Student: The target is a fibronectin type-III domain-containing protein from Verrucomicrobiota, possibly just one domain of it: MLDLSISGDQVYVNWGWQGYSAFLDQCELQVDRADSKGFVMLAIDTTPGYTDTQPFPSAPAKWTYQAIYRVADNRVGQWSNAVSIAVGV

The starting binder is an antibody Fv: VH: QVHLVQSGSELKKPGASVKVSCKASGYTDTNYEIKWVRQAPGQGLEWMGWIDSFGGERAYAQGFTGRFVFSLDTSVDTAFLEISSLKTEDTGIYYCATHLRSSDSSSSRDREIFTVWGRGTLVTVSS VL: QSVLTQPPSASGTPGQSVNISCSGSSSNIGIMGVYWYQQLPGTAPKLLIYRNNKRSSGVPDRFSGSKSDTSASLAISGLRSEDEADYYCATYDLSLQIELFGGGTKLTVL

Structure prediction before any mutation:
């Protein structure tokens, strides 16, 4: 599960280990910035929370995030539900 | 240092309810998890499930999806286990535990893992 | 009962070595690795080994862990009377989406 917020003109991506912290190595975060490129790599994160430093566009847009856990550089389990946040303006 | 302090032992009759507390202190991260573990007399350890501070998510292992309820009060960092409609087979020691990760090691899986346990709460259900 | 299989008991004499096995599957130990806990009588469990073979802080180096495919082993060398305890392997099962304990092994030091 992802929880998105705006902090200091940036998107903050909050995530948790969902009870599996001792067994997982990383969380892979991806973002679709509504730029026709689809989901792209944002980060491989090892502690909950990530600030997306991409500047907001001058026009309103919807950025969508998803995540998957990793063990030994392999994805495990399923992708999270995609979660969106309005940016710009 | 993280510490888990559990409430004292309980003696109950079948059909009653019990609420065990687990107060956490010393957390430096806002996202943490509390695991619950049961140990019946003379038996092994069983993971009951978990609750976390992220969105109040929780999950129960098979066999613990009915009369067992986890809750968390983040204002005082206290997790609770409530068991309703107590049965004599609910007798046992109930532990809370948390797994902690050292600050990140961006390059590897060499992160140190710690497991902190409460001392356990004995719940006795007897006619 | 337990998805992780441990022998129910093990024994040794002071100064010897003992191995405690833990058998799992490709959906748990094979992917997620193994943890080992020691439980002395009347006390809460204590983490000995995390991530297959890494000793928790403060654990003597006579305790060691290993993993091969879907099985794991806890080795205790230089056995001492204070090592008499119950030992549990633990992991997470990806298919069942639950944490698991093995059934535990009672170690007796004769």
């Amino acid at each position: 599960m992802l929880d998105l917020s705006i902090s200091g003109d940036q998107v903050y991506v909050n995530w948790g280990w969902q009870g599996y912290s001792a067994f997982l190595d990383q969380c892979e975060l991806q973002v679709d910035r509504a730029d026709s490129k689809g989901f792209v790599m944002l980060a491989i994160d090892t502690t909950p929370g990530y600030t997306d430093t991409q500047p907001f566009p001058s026009a309103p847009a919807k950025w969508t995030y998803q995540a998957i856990y990793r063990v030994a550089d392999n994805r495990v389990g399923q992708w999270s539900n995609a979660v969106s946040i309005a940016v710009g303006v | 240092q993280v510490h888990l302090v559990q409430s004292g032992s309980e003696l109950k009759k079948p059909g009653a309810s019990v609420k065990v507390s687990c107060k956490a202190s010393g957390y430096t991260d806002t996202n943490y998890e509390i695991k619950w573990v049961r140990q019946a007399p003379g038996q092994g350890l069983e993971w009951m499930g978990w609750i976390d501070s992220f969105g109040g998510e929780r999950a129960y292992a098979q066999g613990f999806t009915g009369r067992f309820v986890f809750s968390l009060d983040t204002s005082v960092d206290t997790a609770f286990l409530e068991i309703s409609s107590l049965k004599t087979e609910d007798t046992g020691i109930y532990y809370c535990a948390t797994h902690l990760r050292s600050s990140d090691s961006s390059s590897s899986r060499d992160r140190e893992i710690f497991t902190v346990w409460g001392r356990g709460t004995l719940v006795t259900v007897s006619s | 009962q337990s998805v992780l299989t441990q022998p129910p008991s093990a024994s040794g004499t002071p100064g010897q070595s003992v191995n405690i096995s833990c058998s799992g599957s490709s959906s748990n130990i094979g992917i997620m690795g193994v943890y080992w806990y020691q439980q002395l009588p009347g006390t809460a469990p204590k983490l000995l080994i995390y991530r297959n073979n890494k000793r928790s802080s403060g654990v003597p180096d006579r305790f060691s862990g290993s993993k091969s495919d879907t099985s794991a082993s806890l080795a205790i060398s230089g056995l001492r009377s204070e090592d008499e305890a119950d030992y549990y392997c633990a992991t997470y099962d990806l298919s069942l989406q639950i944490e698991l304990f093995g059934g535990g092994t009672k170690l007796t030091v004769l």

Where do they meet?

Tutor: Mainly along target residues Asn14 to Asp25, a largely looped stretch with a short helix from Ser21 to Phe23. All structures and binding effects here are computed, with no experimental measurement. Numbering is sequential along each chain; binder residues carry VH or VL, and unlabelled residues are the target's.

VH Phe54 lies against the N-terminus and Asn14 to Gly16, and VH Trp50 against Gln18 and Gly19. VL Tyr35 and VL Tyr92 meet Phe23, while VH Arg109 and VL Arg51 form salt bridges with Asp25.

Student: What does VH R101S/VL Y92R do?

Tutor: Predicted affinity is about unchanged. In CDR-H3, VH Arg101 touches Trp17 and hydrogen-bonds to the backbone of Ser21, Leu24 and Asp25; the short serine only grazes Thr46. In CDR-L3, VL Arg92 keeps the tyrosine's contacts with Tyr20 and Phe23 and adds a hydrogen bond to the Gly19 backbone. Gain may offset loss. The starting design remains the running best.

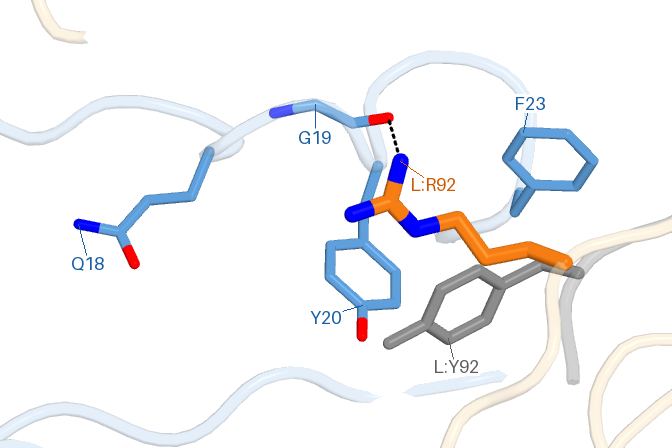
VL Y92R near Gln18, Gly19, Tyr20 and Phe23, with the old side chain gray, the new one orange and target residues blue. Throughout, dashed lines are the polar contacts of just the one model drawn; only those that persist from model to model count as bonds in the text.

Student: And VH S105K/R109P?

Tutor: The calculation shows no clear preference. VH Ser105 only brushes Thr46, whereas VH Arg109 touches Ala72 and pairs with Asp25. Proline cannot make that salt bridge, but the variant's placement is too uncertain to show what happens instead.

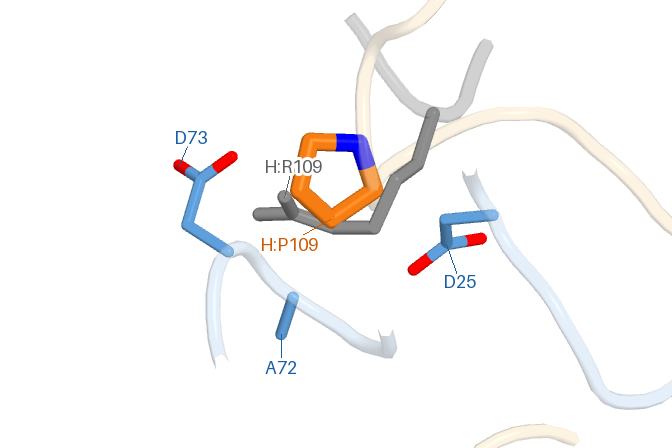
VH R109P with Asp25, Ala72 and Asp73.

Student: What about VH R101K/R109P?

Tutor: Again predicted affinity hardly moves. Lysine keeps the charge of VH Arg101 but has fewer hydrogen-bond donors for the target backbone. With no reliable pose, the new contacts are unknown. The starting design stays.

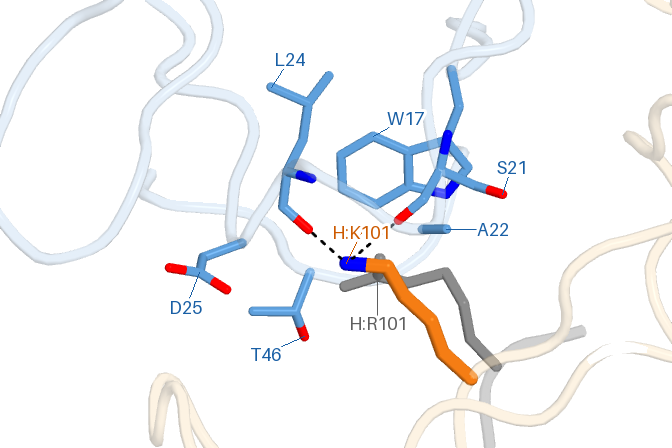
VH R101K with Trp17, Ser21, Leu24 and Asp25.

Student: How does VL M32L/L94F fare?

Tutor: Predicted affinity increases, making this the running best. The binder settles differently: in CDR-L1, VL Leu32 meets Tyr20, Leu24 and Val76, where methionine met Phe23 and Val71. In CDR-L3, VL Phe94 keeps the leucine's Val76 contact and adds Gly77. Both plausibly suit this hydrophobic patch, though their contributions cannot be separated.

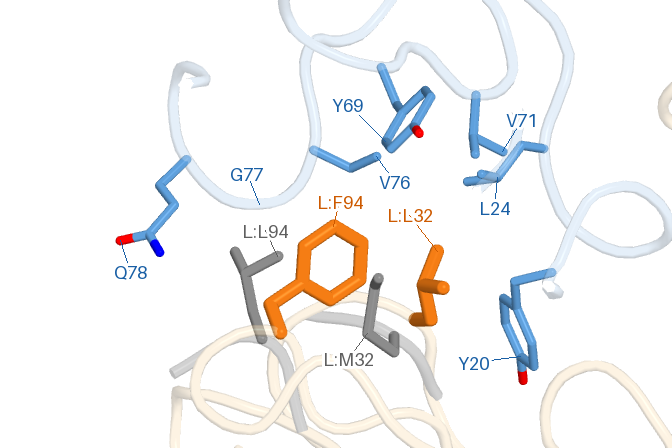
VL M32L/L94F near Tyr20, Leu24, Val76 and Gly77, with the old binder laid onto the new pose.

Student: What happens with VH T115A/VL F94L?

Tutor: The modelled interface deteriorates. VH position 115, in CDR-H3, has no lasting target contact either way, and VL Leu94 still reaches Val76 and Gly77. Elsewhere, VL Ile31 loses Gly77 and VH Phe54 loses Trp17, but other contacts form, so the cause is unclear.

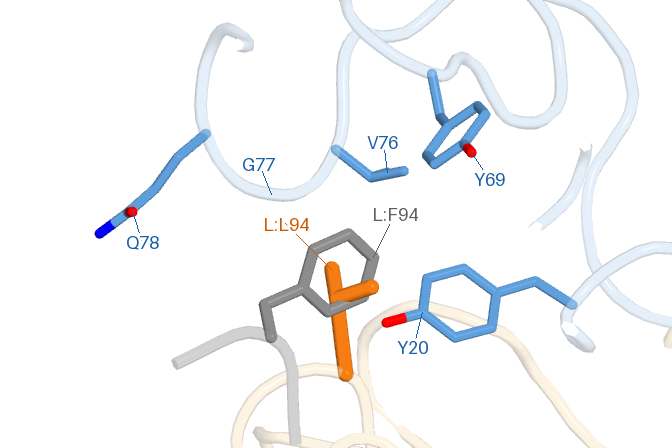
VL F94L with Tyr20, Val76 and Gly77.

Student: And VH H99D/VL F94L?

Tutor: Predicted affinity is lower. In the running best, VH His99 of CDR-H3 touches Phe23. The variant puts a charge there and removes the VL ring beside Val76 and Gly77, but its pose is too uncertain to blame either change.

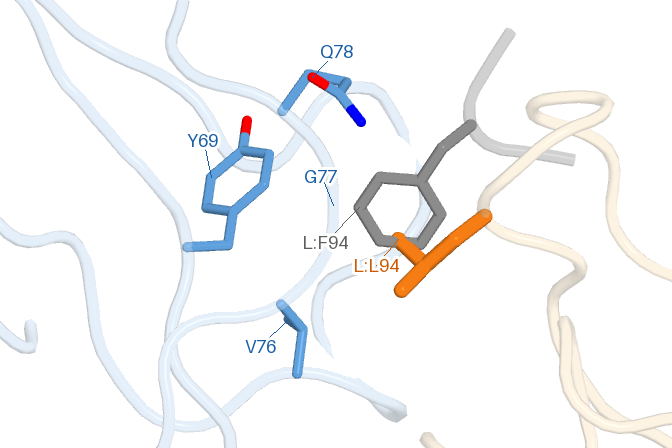
VL F94L with Tyr69, Val76 and Gly77.

Student: What about the opposite charge, VH H99K/VL F94L?

Tutor: That is strongly disfavored by the calculation. Only VH position 99 differs from the previous variant, so lysine fares worse than aspartate. A long, positive side chain may fit poorly near the helix, though no dependable structure confirms it.

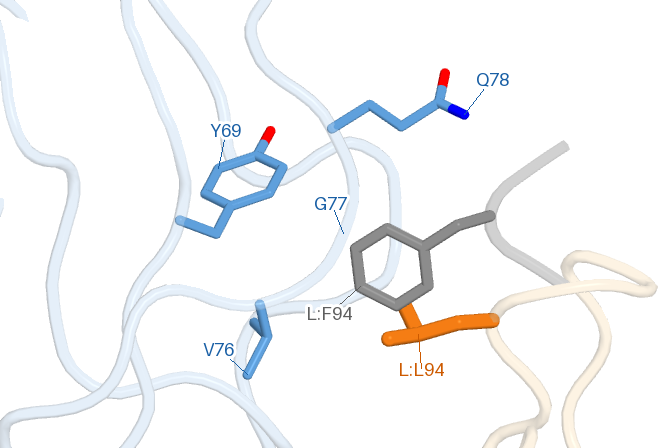
VL F94L beside Val76, Gly77 and Gln78.

Student: What does VL L32V/F94L give?

Tutor: A decrease in predicted affinity. Both side chains shrink, and valine may fall short of Tyr20, Leu24 and Val76, which VL Leu32 reaches. That is conjecture, since the binding position is unresolved.

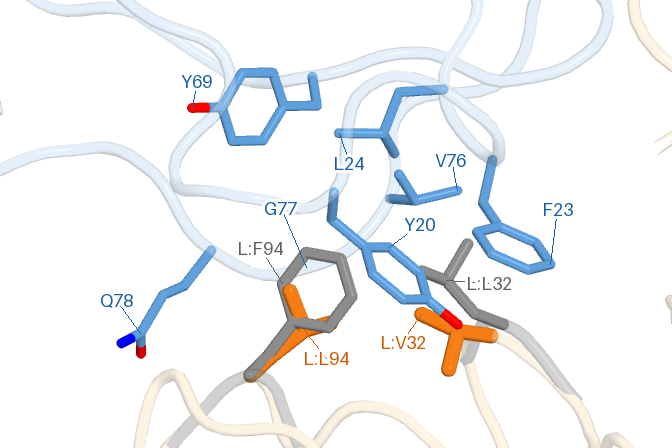
VL L32V/F94L near Tyr20, Leu24, Val76 and Gly77, with the variant laid onto the earlier design's pose.

Student: And VH H99V/VL F94L?

Tutor: Predicted affinity decreases sharply, again without a trustworthy pose. Although VH His99 touches the hydrophobic Phe23, valine is a poorer replacement than aspartate. With the lysine result, this suggests the position cares about shape and charge more than hydrophobicity.

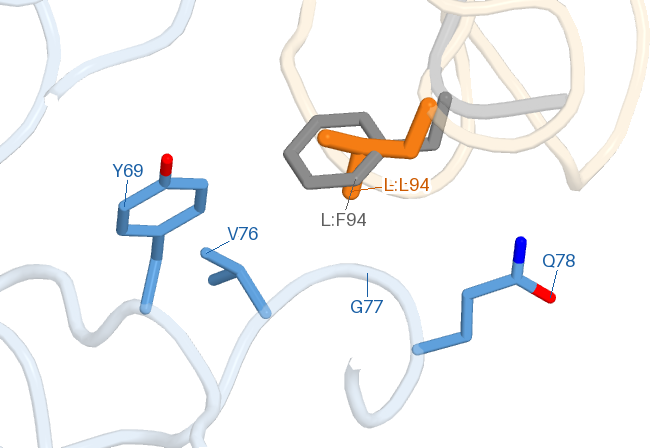
VL F94L near Val76 and Gly77, with the variant laid onto the earlier design's pose.

Student: How about VL L32I/Y35S?

Tutor: The calculation disfavors it. The binder repositions, and VL Ile32 touches Phe23, Leu24 and Val71 instead of Tyr20, Leu24 and Val76. Also in CDR-L1, VL Ser35 scarcely reaches Phe23, which the tyrosine lay against. Losing that aromatic contact is a plausible cost, but it is not isolated.

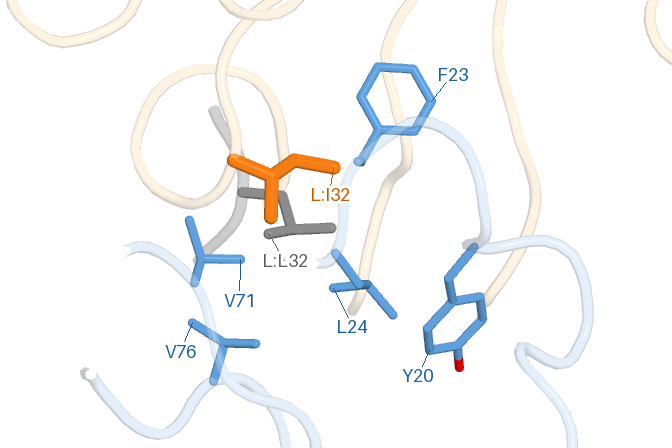
VL L32I with Tyr20, Phe23, Leu24, Val71 and Val76.

Student: What does VH G55M/R111L do?

Tutor: The modelled interface improves, and this becomes the running best. Neither original residue holds a steady contact. Now VH Met55, in CDR-H2, rests against Asn14 and Trp15, while VH Leu111, in CDR-H3, skims Leu24 and Asp25. As the binder adjusts, VH Arg101 regains Trp17 and the Ser21 backbone. Methionine's flexible, nonpolar chain may fill space that glycine leaves empty, although either mutation could be responsible.

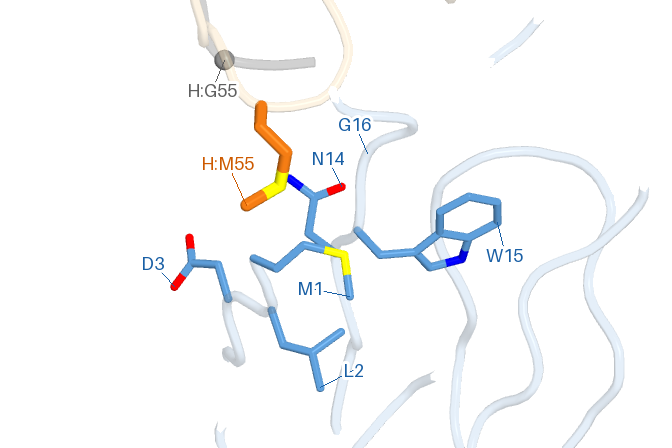
VH G55M near Met1, Leu2, Asn14 and Trp15, with the old binder laid onto the new pose.

Student: And VH S108V/VL G33S?

Tutor: Predicted affinity is lower. In CDR-H3, VH Val108 keeps the serine's Asp25 contact and adds Gln26; VL position 33, in CDR-L1, only brushes Phe23 before and after. However, VL Arg51 loses its contact with Phe23 and its hydrogen bonds to the Ala22 and Leu24 backbone. That indirect loss may outweigh the addition.

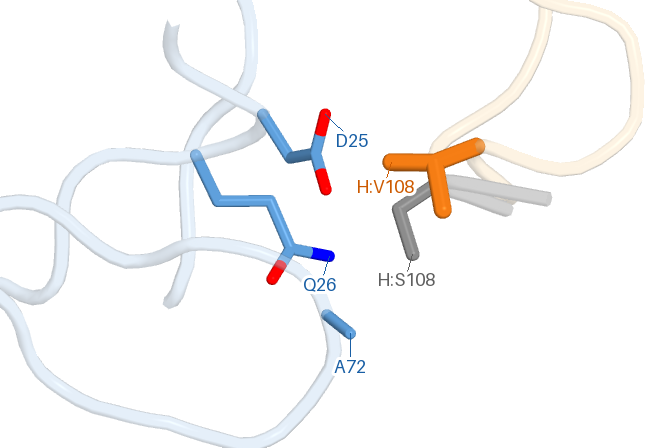
VH S108V with Asp25, Gln26 and Ala72.

Student: What about VH W50Y/D52Y?

Tutor: The modelled interface deteriorates, despite new hydrogen bonds from CDR-H2. VH Tyr50 keeps the tryptophan's contacts and bonds to the Gln18 backbone. VH Tyr52 touches Gly16 and bonds to the Trp17 backbone, where aspartate only grazed Gln18. But VH Phe54 gains Asn14 while losing Gly16, Trp17 and Pro48, so the added ring may displace a useful neighbour.

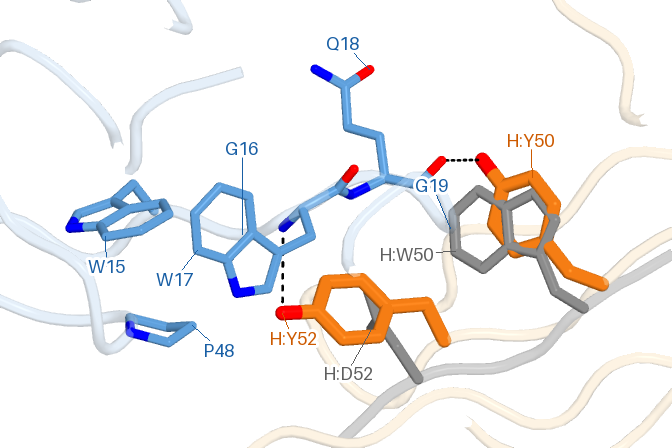
VH W50Y/D52Y with Gly16, Trp17, Gln18, Gly19 and Pro48.

Student: What does VH H99D/VL F94L do on the present running best?

Tutor: Here predicted affinity increases, and the variant becomes the running best. VH Asp99 touches Ala22, as the histidine does in this background. VL Leu94 keeps Tyr20 and Gly77 but gives up Val76, and VH Met55 gains Leu2. These small changes do not clearly explain the improvement. The same pair was disfavored before VH G55M/R111L, which had moved VH His99 off Phe23, so its effect depends on the background.

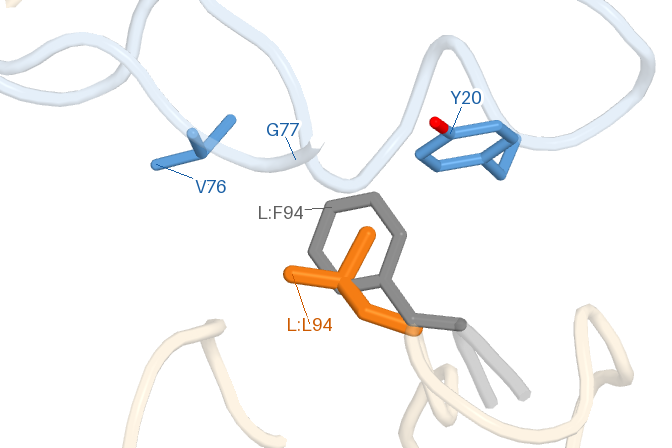
VL F94L with Tyr20, Val76 and Gly77.

Student: And VH T30D/G56L?

Tutor: Predicted affinity falls steeply. Neither position, in CDR-H1 and CDR-H2 respectively, steadily contacts the target before or after. Yet VH Met55 loses Met1 and Leu2, and VH Phe54 loses a backbone hydrogen bond with Asn14. Replacing a flexible glycine could reshape that loop.

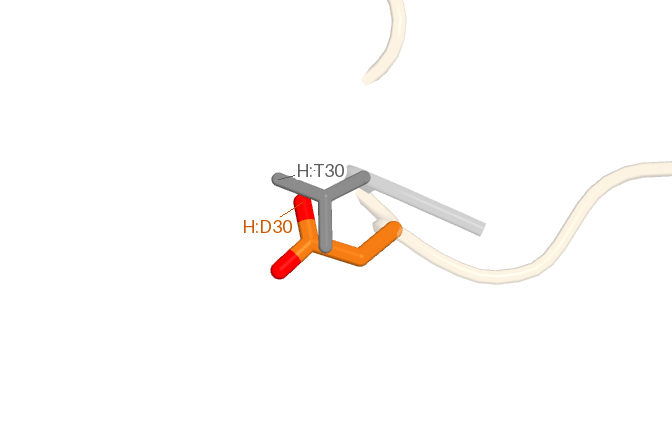
VH T30D, with no target residue close enough to be drawn.

Student: How does VH T30D/VL Q97E fare?

Tutor: It is heavily disfavored by the calculation. VH Asp30 again stays clear of the target, and VL Glu97, in CDR-L3, just grazes Tyr20, where glutamine had no steady contact. VH Met55 loses Leu2, which hardly accounts for so large a drop.

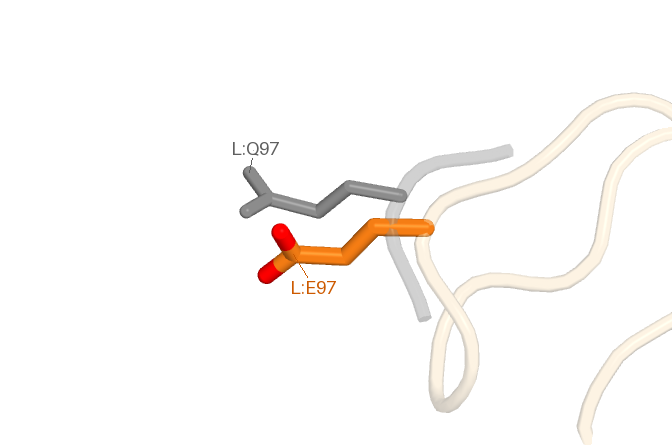
VL Q97E, with no target residue near enough to show.

Student: And VH T30D/T115A?

Tutor: Predicted affinity is much lower. Neither position holds a target contact, and no lost contact explains the result. VH T30D is common to these large declines, which makes it suspect, though it never appears alone.

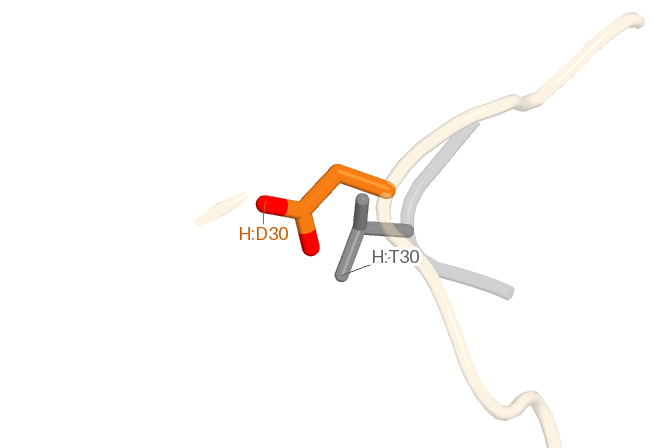
VH T30D, with no target residue within drawing range.

Student: What about VH S108V/VL L94D?

Tutor: The modelled interface deteriorates markedly. VH Val108 again adds Gln26 to its Asp25 contact. VL Asp94 hydrogen-bonds to Tyr20 but gives up the leucine's packing against Tyr20 and Gly77. A carboxylate probably suits this nonpolar patch poorly, although the valine may share the blame.

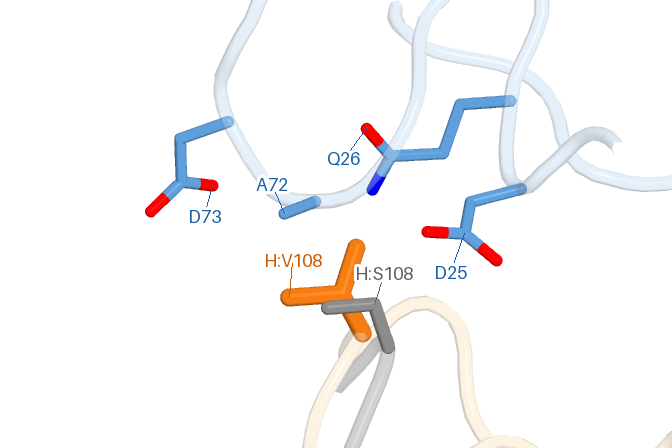
VH S108V with Asp25, Gln26, Ala72 and Asp73.

Student: Which design is best overall?

Tutor: The one carrying VH G55M/H99D/R111L and VL M32L, with VL position 94 back at leucine. Its predicted affinity is far higher than the starting design's, and confidence in its modelled interface is moderate.

Its sequence is: VH: QVHLVQSGSELKKPGASVKVSCKASGYTDTNYEIKWVRQAPGQGLEWMGWIDSFMGERAYAQGFTGRFVFSLDTSVDTAFLEISSLKTEDTGIYYCATDLRSSDSSSSRDLEIFTVWGRGTLVTVSS VL: QSVLTQPPSASGTPGQSVNISCSGSSSNIGILGVYWYQQLPGTAPKLLIYRNNKRSSGVPDRFSGSKSDTSASLAISGLRSEDEADYYCATYDLSLQIELFGGGTKLTVL

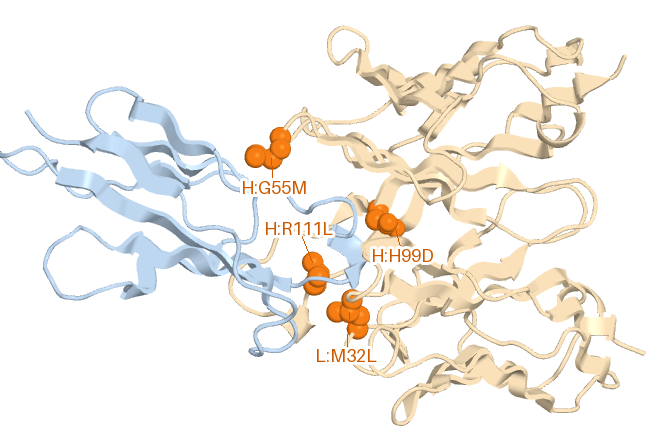
The whole final complex, with the target pale blue, the binder pale orange and side chains that differ from the start as orange spheres.

Student: So what does this target want from a binder?

Tutor: The predictions favor hydrophobic cover on both flanks. VH Phe54 and VH Met55 cover the N-terminus, Asn14 to Trp17 and Pro48, with VH Trp50 alongside at Gln18 and Gly19. VL Leu32 and the aromatic VL Tyr35 and VL Tyr92 surround Phe23, while VL position 94 takes leucine or phenylalanine, depending on the background.

Between the flanks, VH Glu33 hydrogen-bonds to Ser21, and VL Arg51 pairs with Asp25. Both VL Arg51 and VH Arg101 donate hydrogen bonds to the target backbone, though the latter can be replaced without clear predicted loss in the combinations tried. At VH position 99, aspartate is favored over lysine or valine.

The calculations argue against aspartate at VH position 30 or VL position 94, shrinking VL Tyr35, and added bulk at VH positions 52, 56 and 108. Each warning comes from paired mutations, so treat it as provisional, and judge any new contact by what its neighbours lose.